Q: The target is a plasmid stabilization protein from Devosiaceae: MRSVRWSNRADKSLASIFLYLARRNPEAAHAVTHRIVEAGDALGQHSTGRPGRLPHTYVKSLTDISYILSYRIEGRGAAETIVILDVLHSRRGRLPG

The starting minibinder is: QDEIEEIVEIFLKNPDDMTVDEIEEELKRVIDPGNKKLLSYTVWFLSYLLRRRRRRRRRRRRR

The two are predicted to dock like this:
């Protein structure tokens, strides 16, 4: 099982998503952000994303909620770490704020 | 609602300066008491970010 680290950019994107949804529906804000953090943390157990454009980068699509996790794998072998680089909305294209 | 965003922005800049209890108390000042779901979910969210950031700082202490 690989450790998972969330970049400051990814944390800011999560906060923007939460706040945007919470203005409309706090329950949706919780459900969506919980699903995102669960999916990102699960990458440490199995890296199920597809290769990204850059070497060592990957993209995991959460099609049920229309979000994408951008991540990279740092290190080698047993020292590999999943680094969540950003969280993006696949259809709206922009984050609030 | 902008007040909630302000609290989140302050937290993101200086996460080590607040405890979970302090986060909850600040949110109670700006969230309507009848909106218990907004309060609880916002507390959950900031507490999650706080705990995760503290894991990075303590990080990989090997024993």
């Amino acid at each position: 099982m690989r450790s998972v680290r969330w970049s400051n950019r990814a944390d800011k994107s999560l906060a923007s998503i939460f706040l945007y949804l919470a203005r409309r529906n706090p329950e949706a804000a919780h459900a969506v952000t919980h699903r995102i953090v669960e999916a990102g943390d699960a990458l440490g157990q199995h890296s199920t994303g597809r290769p990204g454009r850059l070497p060592h980068t990957y993209v995991k699509s959460l099609t049920d909620i229309s979000y994408i996790l951008s991540y990279r794998i740092e290190g080698r072998g047993a020292a590999e770490t999943i680094v969540i680089l950003d969280v993006l909305h696949s259809r709206r294209g922009r984050l609030p704020g | 609602q902008d007040e909630i965003e302000e609290i989140v922005e302050i937290f993101l800049k200086n996460p080590d300066d607040m405890t979970v209890d302090e986060i909850e108390e600040e949110l109670k000042r700006v969230i309507d008491p009848g909106n218990k779901k907004l309060l609880s979910y916002t507390v959950w969210f900031l507490s999650y970010l706080l705990r995760r950031r503290r894991r990075r700082r303590r990080r990989r202490r090997r024993r």

A: Every structure and every effect on binding here is a computational call from a model of the interface, not a measurement.

Q: Is the mutant with binder Leu12 to Asn and Tyr41 to Phe a stronger or weaker binder?

A: Far weaker, by prediction. Leu12 only grazes target Ala15, while Tyr41 lies against target Phe18, Pro26, Glu27 and His30. The mutant cannot be placed reliably, so neither substitution can be singled out.

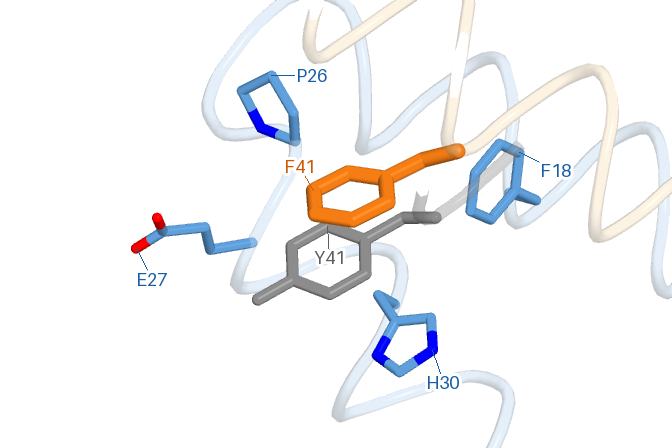
Tyr41 to Phe near target Phe18, Pro26, Glu27 and His30, with the old side chain gray, the new orange and the target blue. The close-ups each come from a single predicted structure, whose polar contacts are dashed; the text counts only contacts that most of the models share.

Q: What do Tyr41 to Trp and Leu49 to His do to binding?

A: Predicted binding falls sharply, again without a trustworthy pose. Leu49 scarcely reaches target Asp11. Both mutants so far replace Tyr41, which suggests its site is selective, though each carries another substitution.

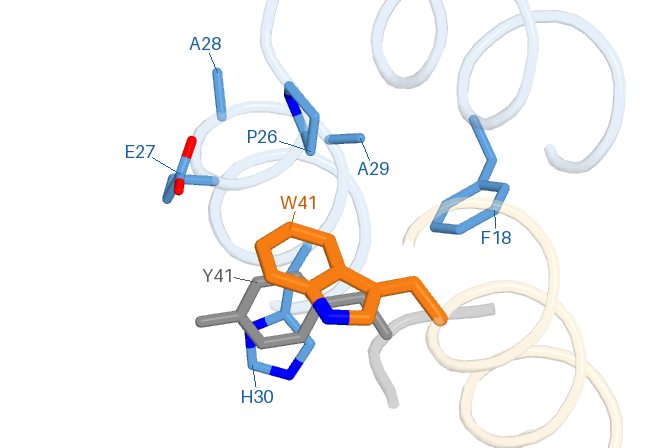
Tyr41 to Trp near target Phe18, Pro26, Glu27 and His30.

Q: Could Arg52 to Tyr and Arg53 to Glu boost binding?

A: No, it likely stays level. Both arginines lose salt bridges to target Asp11, and Arg52's contact with target Trp6 goes too. The binder shifts, bringing its Leu49 against target Thr33 and Val37, which may compensate. The starting design remains the parent sequence.

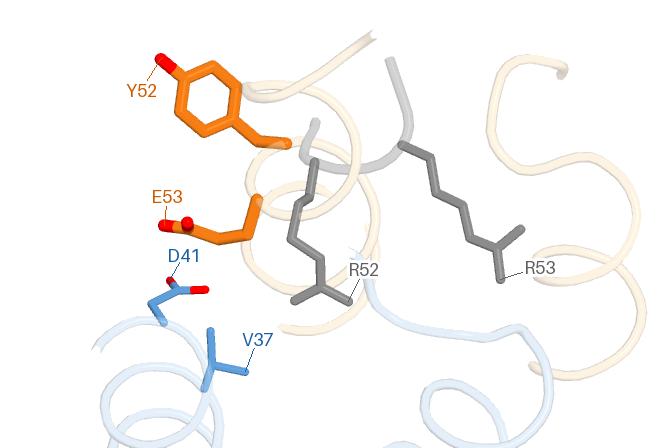
Arg52 to Tyr and Arg53 to Glu near target Val37 and Asp41, with the old binder overlaid on the new pose.

Q: Is the Val8 to Phe mutant stronger or weaker?

A: Stronger, in the model. From the binder's first helix, valine reaches only target Leu19, whereas phenylalanine also meets Ala15 and Phe18. The ring probably buries more of this hydrophobic patch. This becomes the parent sequence.

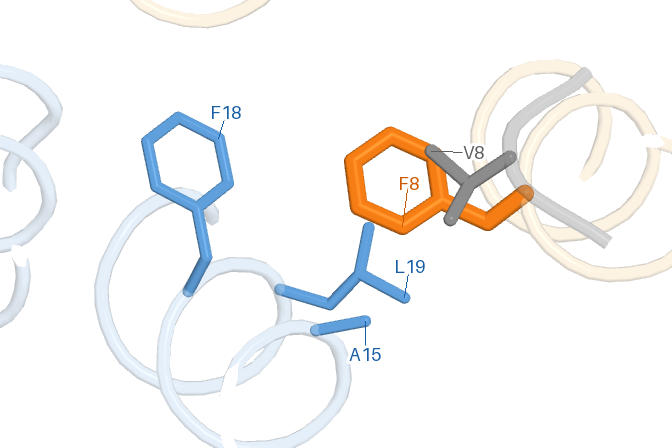
Val8 to Phe near target Ala15, Phe18 and Leu19.

Q: What follows from Phe8 to Leu?

A: Binding is predicted to weaken. Leucine keeps target Leu19 but loses Ala15 and Phe18, although binder Ile4 now touches Leu19 too. Hydrophobicity without the ring's reach seems insufficient.

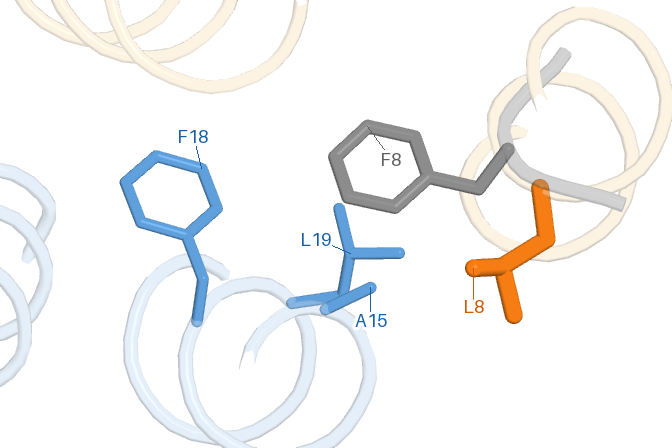
Phe8 to Leu near target Ala15, Phe18 and Leu19.

Q: Could Lys37 to Arg with Tyr48 to Phe improve affinity?

A: No, they likely reduce it. Arg37 preserves the salt bridge to target Glu27, and Phe48 still rests on target Val37. These contacts do not explain the drop.

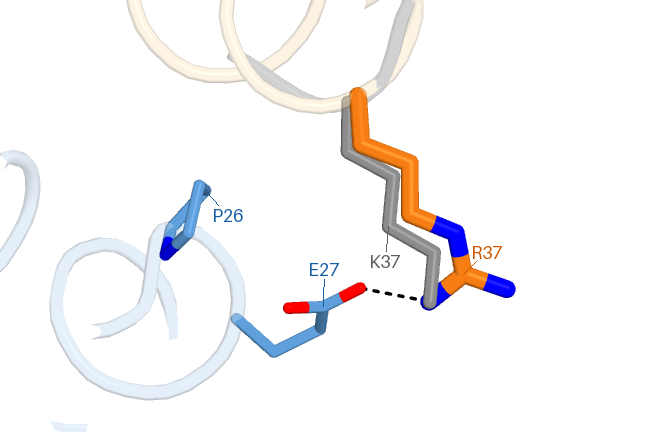
Lys37 to Arg near target Pro26 and Glu27.

Q: Do Thr42 to Met and Arg56 to Lys make a stronger or weaker binder?

A: A much weaker one, as modelled. Met42 keeps contact with target Phe18, but Lys56 only brushes target Arg5, which arginine lay against. Binder Glu5 also leaves target Leu19. Either substitution could be responsible.

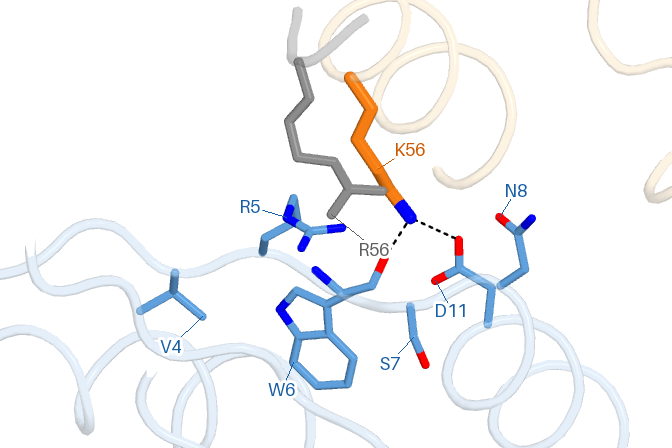
Arg56 to Lys near target Arg5, Trp6 and Asn8.

Q: How do Tyr48 to Arg and Leu49 to Phe affect binding?

A: Computed binding weakens. Arg48 keeps target Val37 and adds a salt bridge to Asp41, while Phe49 presses more closely on target Asp11. Extra contacts need not help: placing a nonpolar ring against a charged group may carry a cost.

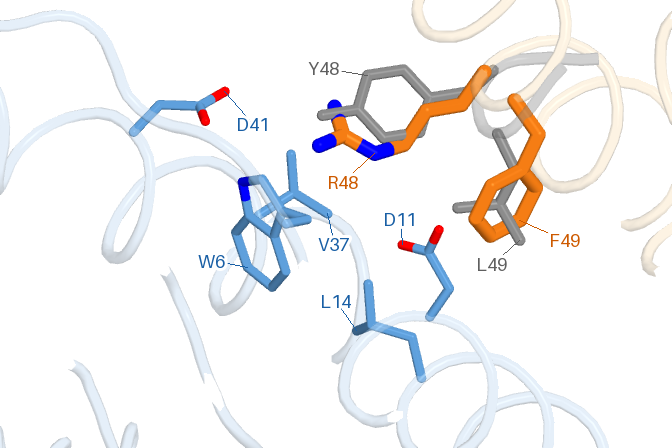
Tyr48 to Arg and Leu49 to Phe near target Asp11, Val37 and Asp41.

Q: Could Asp2 to Met and Lys37 to Phe strengthen binding?

A: No, a decrease is expected. Binder position 2 has no lasting target contact either way. Phe37 gives up the salt bridge to target Glu27 and only skims Pro26, so the lost charge pair is a plausible cause.

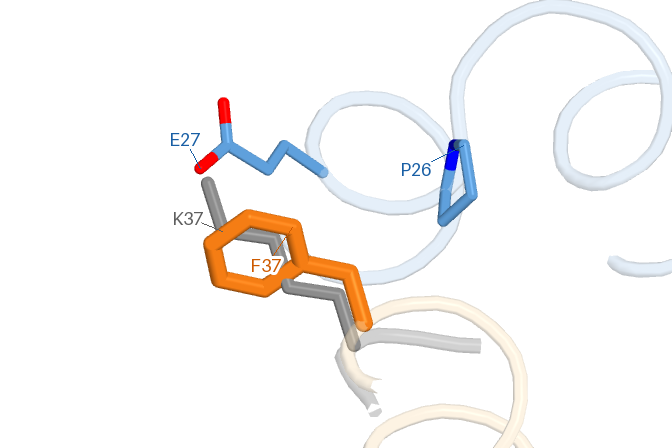
Lys37 to Phe near target Pro26 and Glu27.

Q: Stronger or weaker with Phe8 to Ile and Arg53 to Ile?

A: Far weaker, the model predicts. Like valine and leucine, Ile8 reaches only target Leu19, losing Ala15 and Phe18. Binder position 53 is marginal to the interface before and after. This fits a preference for Phe8, though Ile53 may contribute.

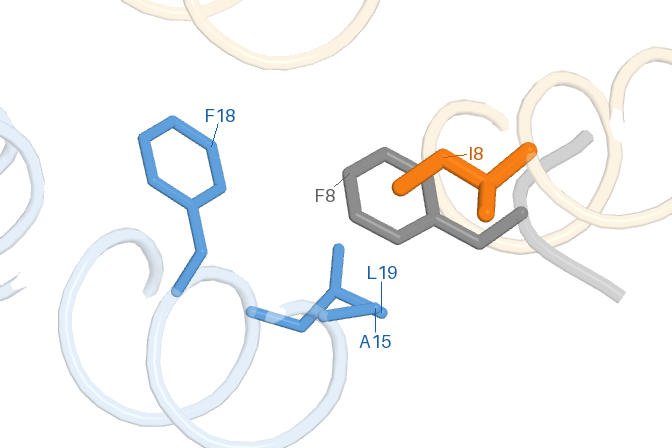
Phe8 to Ile near target Ala15, Phe18 and Leu19.

Q: What is the consequence of Thr42 to Ile and Arg56 to Phe?

A: Weaker predicted binding. Position 42 still touches target Phe18 and position 56 still touches target Arg5, so the contacts offer no clear reason.

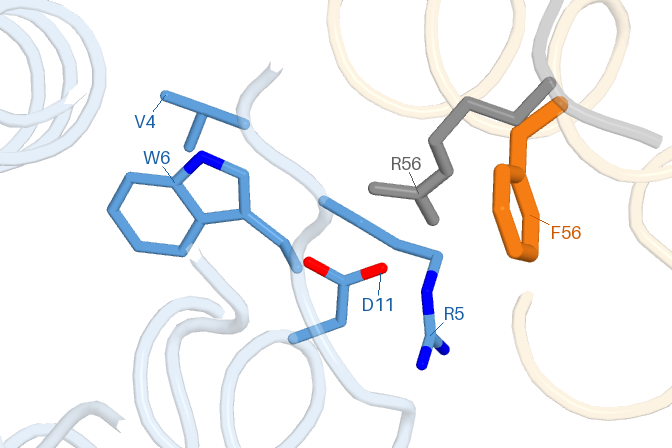
Arg56 to Phe near target Arg5, Trp6 and Asp11.

Q: Could Glu24 to Arg with Thr42 to Ala raise affinity?

A: No, they probably lower it. Position 24, in the binder's second helix, makes no steady contact, and Ala42 retains target Phe18. The cause is unclear.

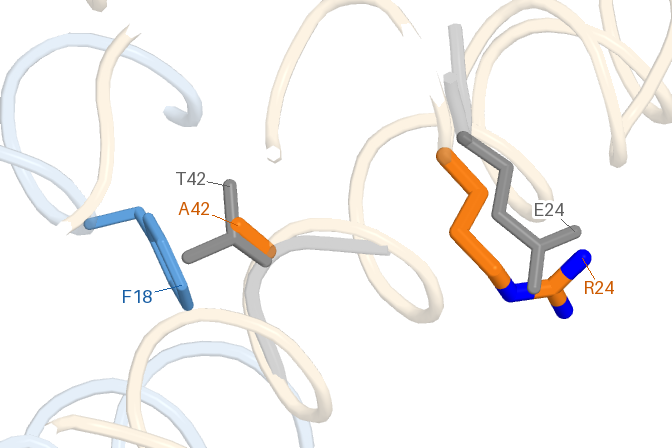
Thr42 to Ala, in the mutant also carrying Glu24 to Arg, near target Phe18.

Q: Is the Leu12 to Tyr mutant stronger or weaker?

A: Weaker, by prediction. Leucine lies along target Lys12, and tyrosine adds contact with Asp11. The bulkier ring may fit poorly among these charged residues.

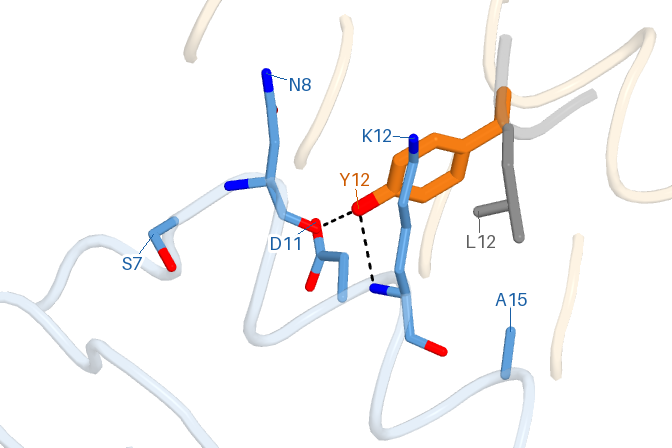
Leu12 to Tyr near target Asp11 and Lys12.

Q: What happens to binding with Thr42 to Ala and Arg52 to Asn?

A: It strengthens in the model. Ala42 stays on target Phe18. Asn52 keeps target Trp6 and replaces the salt bridge to Asp11 with a hydrogen bond and close packing. Binder Tyr41 and Tyr48 gain hydrogen bonds to target Glu27 and Trp6 respectively, though binder Phe8 loses target Ala15. The shorter side chains may let the helix seat better, but neither is tested alone. Both enter the parent sequence.

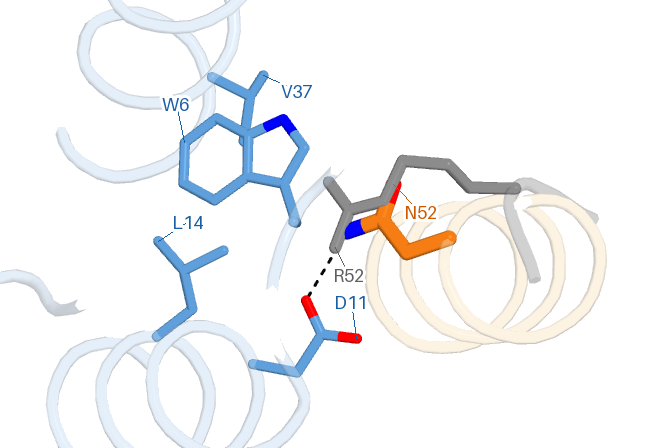
Arg52 to Asn near target Trp6 and Asp11.

Q: Could Tyr48 to Phe alone boost binding?

A: No, it likely reduces it. The ring still touches target Val37 and lies against Trp6, but removing the hydroxyl removes hydrogen bonds to target Trp6 and Asp41. Those bonds probably explain tyrosine's advantage here.

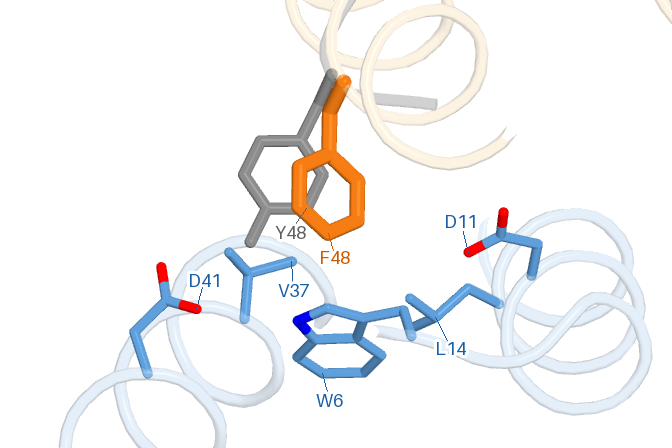
Tyr48 to Phe near target Trp6, Val37 and Asp41.

Q: Do Glu26 to Lys and Arg53 to Ala give a stronger or weaker binder?

A: A stronger one, as computed. Binder position 26 has no stable target contact, position 53 only grazes target Asp11 either way, and binder Tyr41 loses its hydrogen bond to target Glu27. The contacts leave the gain unexplained. The parent sequence takes both substitutions.

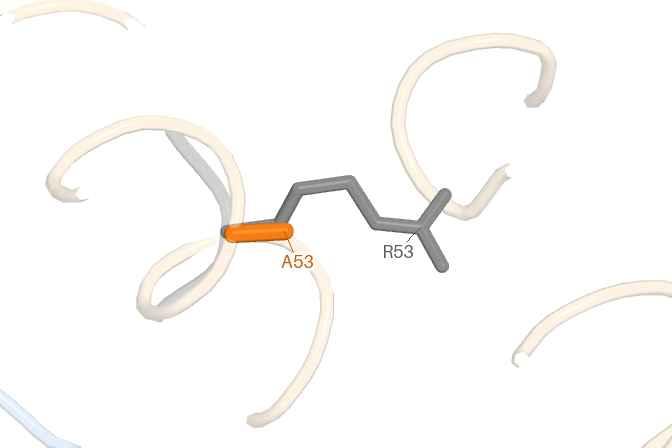
Arg53 to Ala, with no target residue close enough to draw.

Q: What effect do Asp2 to Thr and Arg29 to Lys have?

A: Essentially none on predicted binding. Neither position holds a contact with the target, although binder Phe8 regains target Ala15. The parent sequence stays.

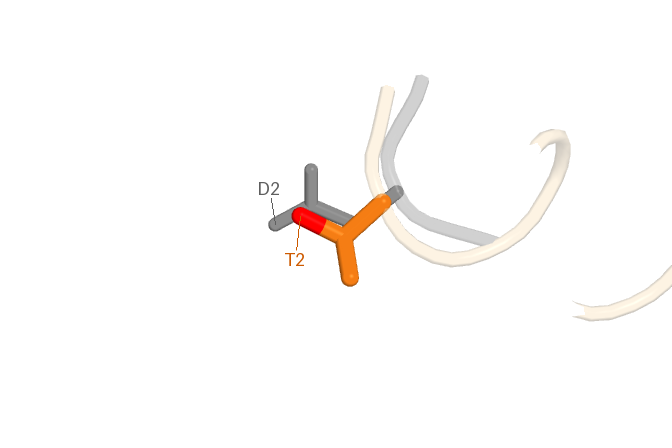
Asp2 to Thr, with no target residue close enough to draw.

Q: Which design is best overall?

A: The one with Val8 to Phe, Glu26 to Lys, Thr42 to Ala, Arg52 to Asn and Arg53 to Ala. It has a confidently modelled interface and is predicted to bind far better than the starting design.

Its sequence is: QDEIEEIFEIFLKNPDDMTVDEIEEKLKRVIDPGNKKLLSYAVWFLSYLLRNARRRRRRRRRR

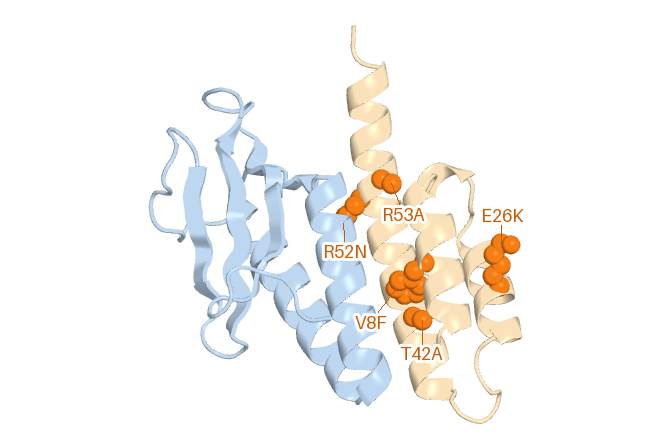
The final complex, with the target pale blue, the binder pale orange and side chains that differ from the start as orange spheres.

Q: What does this target want from a binder?

A: The predictions favor aromatic side chains along its helical face. Binder Phe8 covers target Phe18 and Leu19, and smaller aliphatic residues there fare worse. On the binder's third helix, Tyr41 spans target Phe18, Pro26, Glu27 and His30. Trp44 meets target His30, Thr33, His34 and Val37, and Phe45 meets target Leu14, Ala15, Phe18 and Thr33, though neither binder residue is varied.

Around that core, they favor polar partners: binder Lys37 for target Glu27, Tyr48's hydroxyl for target Trp6 and Asp41, Asn52 for target Asp11, and Arg56 for target Asp11 and the nearby backbone. Alanine is accommodated at binder positions 42 and 53. Except for Phe8 and Tyr48, these preferences rest on paired substitutions.

The predictions argue against removing Tyr48's hydroxyl or enlarging binder Leu12 to tyrosine and, less certainly, against replacing Lys37, Tyr41 or Arg56.